# Mutations in a minibinder designed against a Corynebacterium sensory transduction regulator

The target was a bacterial sensory transduction regulator from Corynebacterium.

Target sequence: MSWTHNVAESDPTPVTLSRVEAIFRKNNVECEVDEGGLSTWIQGYFSFFQLLGEKNLVFSVRRENSELDISKLPIVKEWANIRNSRGTVGTCAYEVADGTIRFTVAHAIPVIFGATDQQLEEWILTGTALLVEHLETLNEMLGLAEAGWIRP

Starting binder sequence: SFFLKFNEEQLEEYEEFLEEFFEEFLEVRRRVDDDDDDDDSDEAFYMQIILNAMLQTYLRIKRNL

Predicted starting complex, target first:
């Protein structure tokens, strides 16, 4: 079988939230842009994108009820340990305050050197899907614990 | 491909940005420790999440160097 290595790639250009917005709109995903960043919904999860110093594209996903009673702490700790140990896309974070647990899943992409449209689209669409997978795992673990299938 | 690859110079440049962000985080933490309001506490939490995500990415890139 013969194939070519000269698949054309455009030159990397600076990453902006307008480019992120264009990617979401191309994929029929509505989004809002304001001074703070870009917000949208991915598979029913709220997602937020920021550019830090034009050098780092940071984005997160969260569920509507992203605060849990402190009794769920053993499950959240196990979830974070398992998901973070895999070395995949996304960091699972939690904090305990005032008897509740706050949690989120976030990813950071260095964009200091720009990105092609193809790179940026792959990073955003695949990246958000992988972040959602972390939350789907947490939801499953919480449901199994409530049903008595796993220990809190 | 999907995974970022940096040469040593690029990694050093990202590392410098990470260090600058860490110093900003420490300054916010000092404001929280000095009895600042709830807005500073929320800012510190958010910055810690970002820092953890950036560190994870940095370590992954460094591992592939």
């Amino acid at each position: 079988m013969s194939w070519t290595h000269n698949v054309a790639e455009s030159d990397p250009t600076p990453v902006t939230l307008s480019r992120v917005e264009a990617i979401f709109r191309k994929n029929n995903v509505e989004c809002e842009v304001d001074e703070g960043g870009l917000s949208t919904w991915i598979q029913g999860y709220f997602s937020f994108f920021q550019l830090l110093g034009e050098k780092n594209l940071v984005f997160s996903v969260r569920r509507e009820n992203s605060e849990l009673d402190i009794s769920k702490l053993p499950i959240v700790k196990e979830w974070a340990n398992i998901r973070n140990s895999r070395g995949t896309v996304g960091t699972c974070a939690y904090e305990v305050a005032d008897g509740t647990i706050r949690f989120t899943v976030a990813h950071a992409i260095p964009v200091i050197f720009g990105a092609t449209d193809q790179q940026l689209e792959e990073w955003i669409l695949t990246g958000t899907a992988l972040l959602v997978e972390h939350l789907e795992t947490l939801n499953e673990m919480l449901g199994l614990a409530e049903a008595g299938w796993i220990r809190p | 491909s999907f995974f970022l690859k940096f040469n040593e110079e690029q990694l050093e440049e990202y590392e410098e940005f990470l260090e600058e962000f860490f110093e900003e985080f420490l300054e916010v933490r000092r404001r929280v420790d000095d009895d600042d309001d709830d807005d500073d506490s929320d800012e510190a939490f958010y910055m810690q999440i970002i820092l953890n995500a950036m560190l994870q990415t940095y370590l992954r890139i460094k591992r592939n160097l």

All structures and effects on binding described here were computed by a prediction model, not measured in a laboratory.

Round 1. Q10W replaced a glutamine in the binder's first helix that lay against target Phe113. Predicted affinity was far lower, and the starting design remained the parent, the best design so far. The mutant could not be placed on the target with confidence, so contacts offered no explanation, although the indole may have been too bulky.

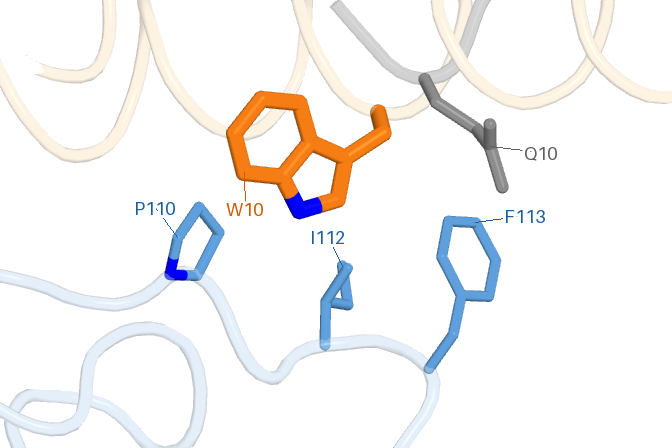
Q10W, with the old side chain in gray, the new one in orange, and target Pro110, Ile112 and Phe113 in blue. Throughout, dashed lines are the polar contacts of just the one model drawn; some don't hold up in repeat predictions, and the text doesn't count them.

Round 2. F2H+A53S changed binder Phe2, a loop residue touching target Val89, Glu122, Trp123 and Thr126, and Ala53, which faced target Ala106 and His107 from the second helix. The pair underperformed in silico and was discarded. Ser53 hydrogen-bonded to target Thr91, His107 and Ala108, but His2 only grazed target Glu122. Lost nonpolar packing may have outweighed the new bonds, though neither mutation was tested alone.

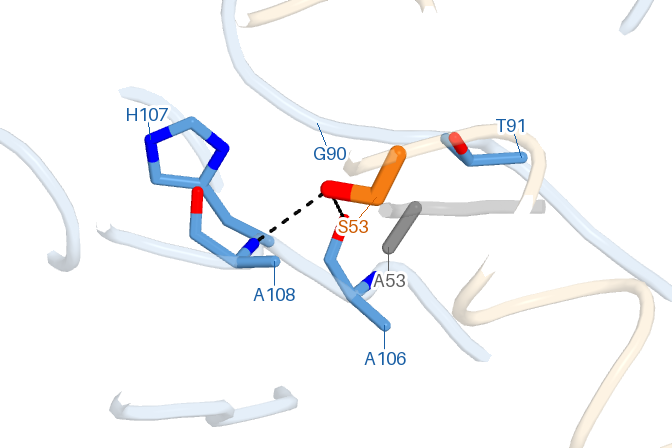
A53S with target Thr91, Ala106, His107 and Ala108.

Round 3. S1Y altered the binder's first residue, which brushed target Glu122. Predicted affinity was about the same, and the parent stayed. Tyr1 found no lasting contact, suggesting that a ring added little at this loose end.

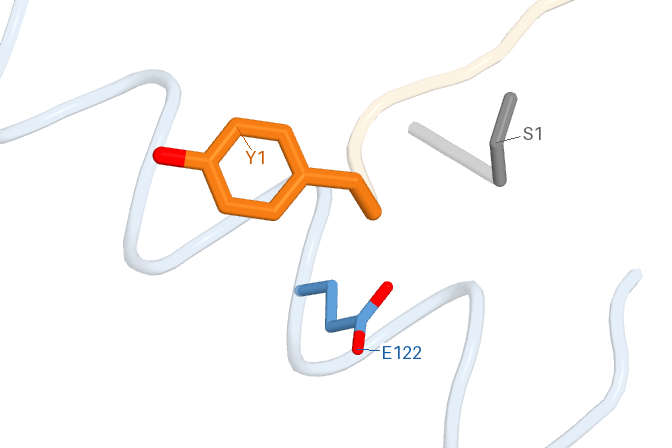
S1Y with target Glu122.

Round 4. E13V replaced a first-helix glutamate resting on target Ile112 and Phe113. The modelled interaction held steady, and the mutation was not kept. Valine touched the same residues, so nonpolar contact apparently mattered more here than charge.

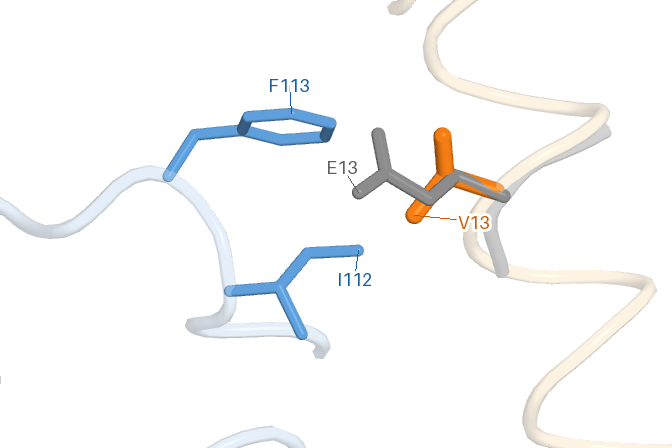
E13V with target Ile112 and Phe113.

Round 5. F2M+L4K changed binder Phe2, on the patch around target Trp123, and Leu4, which touched target Pro110 and Trp123. The pair was predicted to diminish binding and was dropped. Met2 reached only target Trp123, and Lys4 made no stable contact. A flexible chain and a charged one probably covered this hydrophobic surface less well.

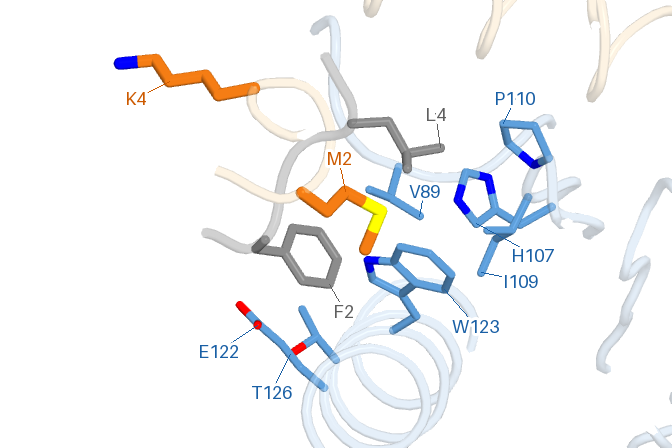
F2M+L4K with target Val89, Pro110, Glu122, Trp123 and Thr126.

Round 6. F6W enlarged a binder loop residue lying on target Pro110 and Phe113. The mutant performed on a par with the parent in silico and was set aside. Tryptophan kept both partners, suggesting room for a larger ring but little benefit from size.

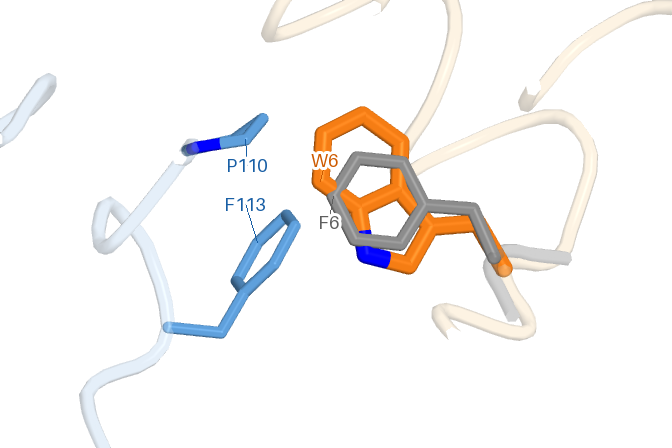
F6W with target Pro110 and Phe113.

Round 7. L4P replaced the binder leucine that touched target Pro110 and Trp123. Predicted affinity was higher, and this design became the parent. Proline retained those contacts while the surrounding binder loop rearranged: the Ser1 backbone hydrogen-bonded to target Glu122 and Trp123, Phe3 met target His107, and Phe2 left target Glu122 and Trp123. The rigid, nonpolar ring may have held the loop in a favorable shape.

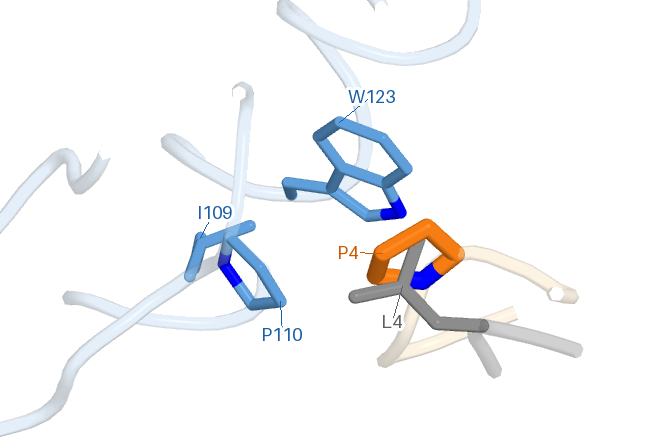
L4P with target Ile109, Pro110 and Trp123.

Round 8. F6Y+D42R changed binder Phe6, on target Pro110 and Phe113, and second-helix Asp42, which formed a salt bridge with target Arg102. The modelled interaction got stronger, and both mutations were carried forward. Tyr6 preserved the ring packing and added a hydrogen bond to the backbone of target Pro110. Arg42 put a like charge near target Arg102, which would normally be unfavorable. The tyrosine was thus the more plausible source of the gain, but this round did not separate the two.

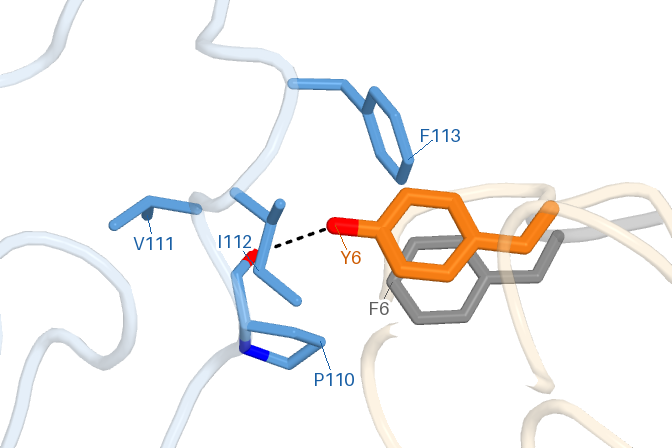
F6Y with target Pro110, Val111, Ile112 and Phe113.

Round 9. F17K+I61E put charges in place of first-helix Phe17, which contacted target Leu52, Lys55 and Asn56, and second-helix Ile61, which contacted target Pro110. The mutant underperformed badly in silico and was discarded. No reliable binding arrangement emerged. Either charge could have disrupted hydrophobic packing, and Lys17 might also have been repelled by target Lys55.

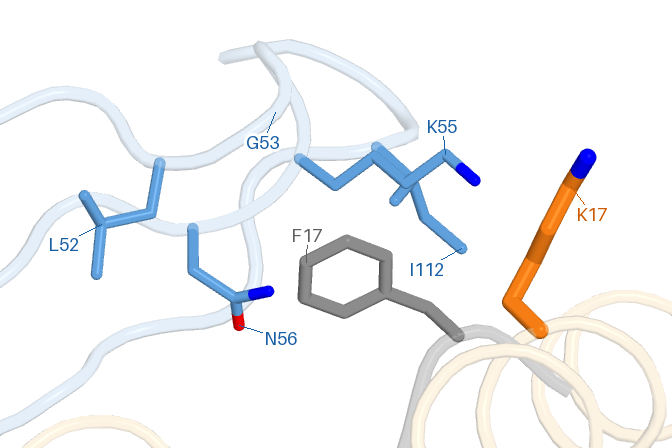
F17K with target Leu52, Lys55 and Asn56.

Round 10. F21W+N52E changed first-helix Phe21, against target Leu52, and second-helix Asn52, which just reached target Thr91. Predicted affinity was essentially unchanged, and neither mutation was retained. Binder Trp21 still lay on target Leu52, and Glu52 remained only marginally in touch with target Thr91, so neither seemed to add useful contact.

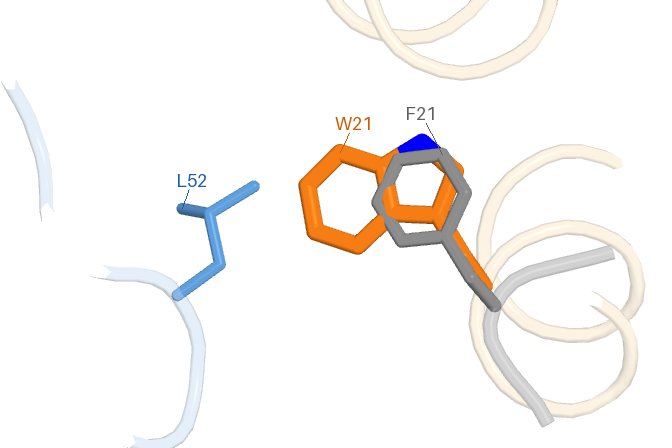
F21W with target Leu52.

Round 11. F45Y added a hydroxyl to a second-helix ring resting on target Tyr94 and Glu95. The modelled interaction was about as strong as before, and the parent stayed. Tyr45 packed on the same residues, and its hydroxyl apparently found no partner on the target.

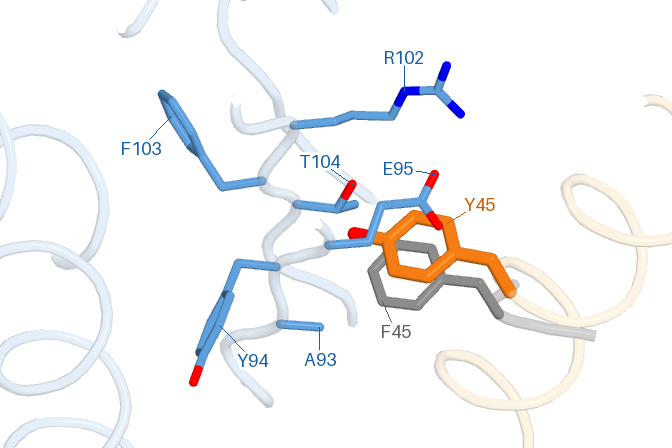
F45Y with target Tyr94, Glu95 and Arg102.

Round 12. Q10K+I61M replaced binder Gln10, on target Phe113, and Ile61, on target Pro110. The pair was predicted to diminish binding sharply and was dropped. Both new side chains kept their partners, and binder Phe3 lost target His107, too little change to explain the result. Positions 10 and 61 may both be sensitive, but their effects could not be separated.

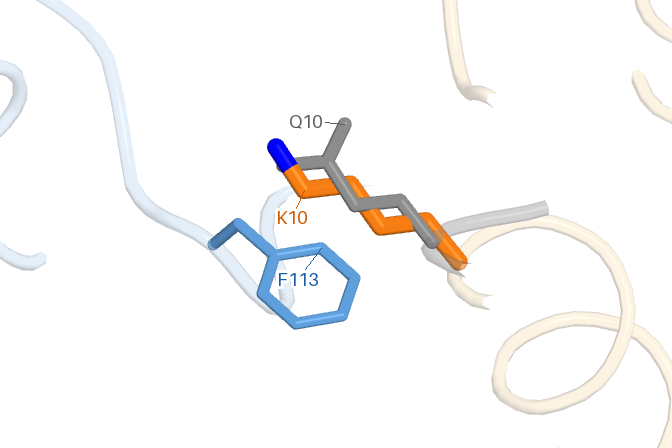
Q10K with target Phe113.

Round 13. E13D shortened the binder glutamate, which in this parent touched target Phe113. Predicted affinity fell steeply, and the parent was kept. Asp13 still touched that ring, so the contacts left the drop unexplained. Since valine had been tolerated, aspartate may have held its charge too close to a nonpolar surface, or destabilized the helix.

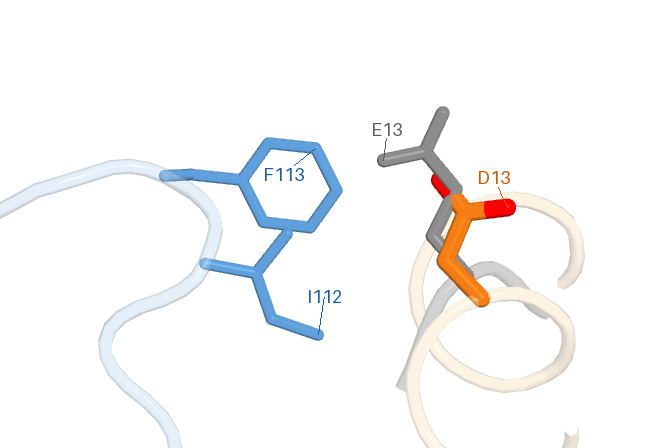
E13D with target Ile112 and Phe113.

Round 14. Y6L removed the binder tyrosine that packed against target Pro110 and Phe113 and hydrogen-bonded to the Pro110 backbone. The modelled interaction got weaker, so Tyr6 stayed. Leucine touched only target Phe113. Phenylalanine, tryptophan and tyrosine had all reached Pro110 as well, suggesting that an aromatic ring was needed to span the site.

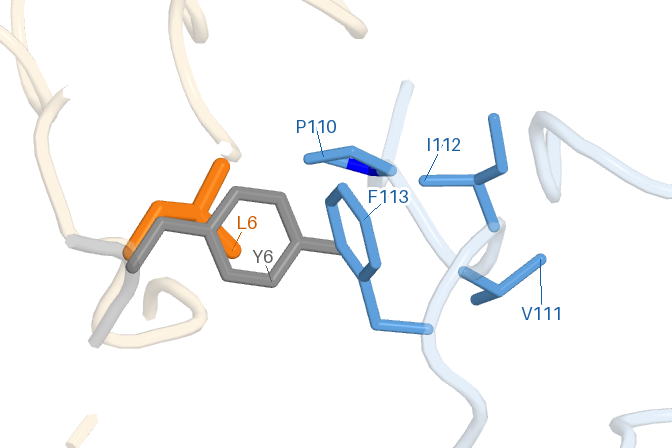
Y6L with target Pro110, Ile112 and Phe113.

Round 15. N52R+R60M changed two second-helix residues: Asn52, at the fringe of target Thr91, and Arg60, against target Thr88. The pair was predicted to boost binding and became the parent. Arg52 packed on target Thr91 and hydrogen-bonded to the backbone of target Cys92, while Met60 stayed on target Thr88. In the binder loop, Ser1 now hydrogen-bonded to target Thr126, and Phe2 to target His107. Arginine's reach and hydrogen-bond donors may have supplied what asparagine and glutamate could not, although Met60 may also have contributed.

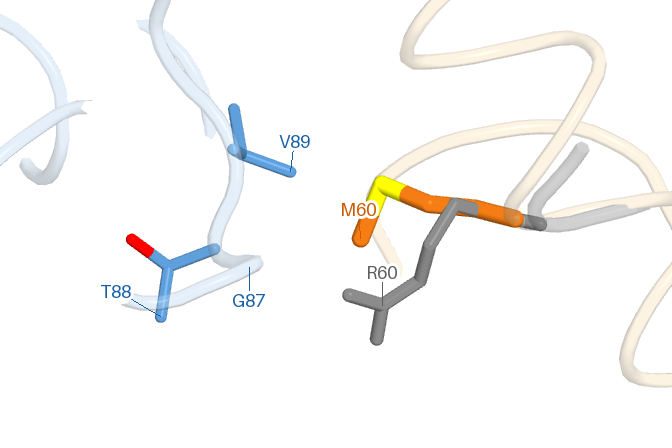
R60M with target Gly87, Thr88 and Val89.

Round 16. P4R+I49W replaced binder Pro4, on target Pro110 and Trp123, and second-helix Ile49, on target Ala93 and Thr104. Predicted affinity was much lower, and both were discarded. Trp49 extended its contacts to target Thr91 and Cys92, but Arg4 only skimmed target Gln119, and binder Ser1 and Phe2 lost hydrogen bonds to the target. As with lysine, a charged residue at position 4 left its hydrophobic site, though crowding by Trp49 could also have been responsible.

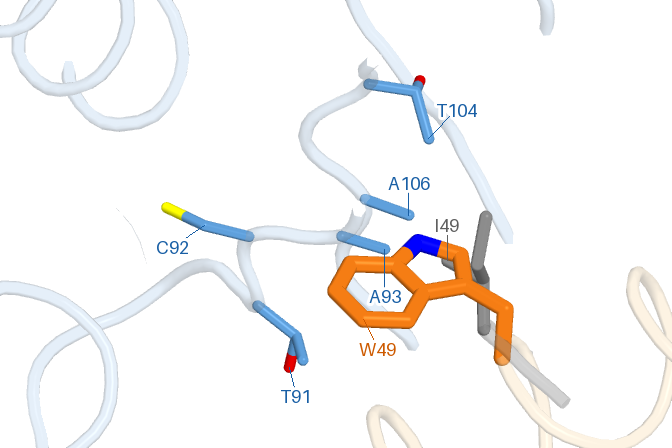
I49W with target Thr91, Cys92, Ala93 and Thr104.

Round 17. Q10E+M54E introduced acids at binder Gln10, on target Phe113, and second-helix Met54, on target Asn56 and Ala108. The modelled interaction became far weaker, and the parent stood. Glu10 still touched target Phe113, and Glu54 hydrogen-bonded to target Asn56 while contacting Ala108, but binder Ser1 and Phe2 again lost hydrogen bonds. Burying charge against nonpolar groups may have been costly at either position.

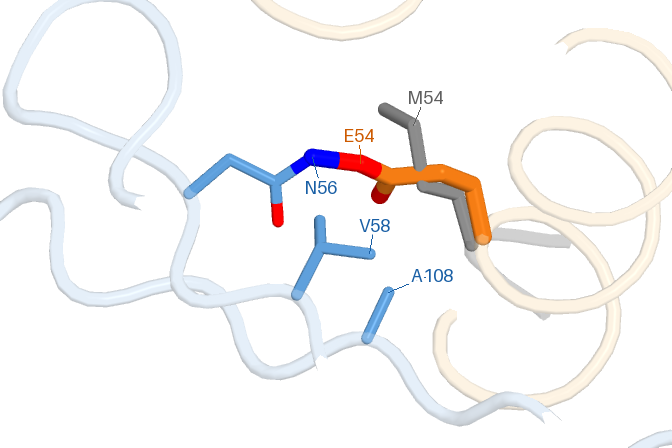
M54E with target Asn56, Val58 and Ala108.

The best design was that of round 15, carrying L4P+F6Y+D42R+N52R+R60M. It far outperformed the starting design in silico, and its interface was predicted with confidence.

Final binder sequence: SFFPKYNEEQLEEYEEFLEEFFEEFLEVRRRVDDDDDDDDSREAFYMQIILRAMLQTYLMIKRNL

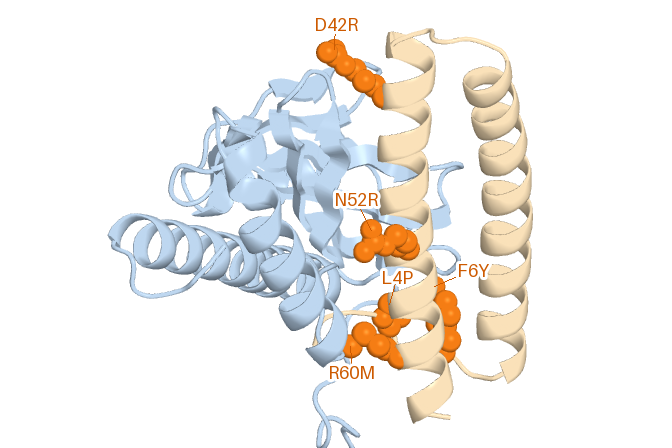
The final complex, with the target in pale blue, the binder in pale orange, and side chains that differ from the start as orange spheres.

Overall, the predictions favored nonpolar cover of target Pro110, Phe113, Trp123 and their surroundings. In the binder loop, this meant phenylalanine at position 2, proline at 4 and an aromatic residue at 6, where tyrosine also bonded to the target backbone. Beside target Phe113, binder position 10 did best as glutamine, and position 13 accepted glutamate or valine. Binder Phe17 and Phe21 covered target Leu52.

Along the binder's second helix, the favored design laid Phe45, Ile49, Ile50, Ala53 and Met54 across the target's strands, with Met60 on target Thr88 and Ile61 on target Pro110. Binder Arg52, Gln56 and Thr57 added hydrogen bonds to the target backbone. Some of these residues, including Ile50, Gln56 and Thr57, were never varied. The salt bridge to target Arg102 appeared dispensable.

The predictions argued against tryptophan at binder position 10, aspartate at 13 and leucine at 6. Less certainly, because those mutations came in pairs, they disfavored charges at positions 4, 10, 17, 54 and 61, loss of Phe2, and added bulk at 49. Larger aromatic side chains at positions 1, 21 and 45 brought no predicted gain.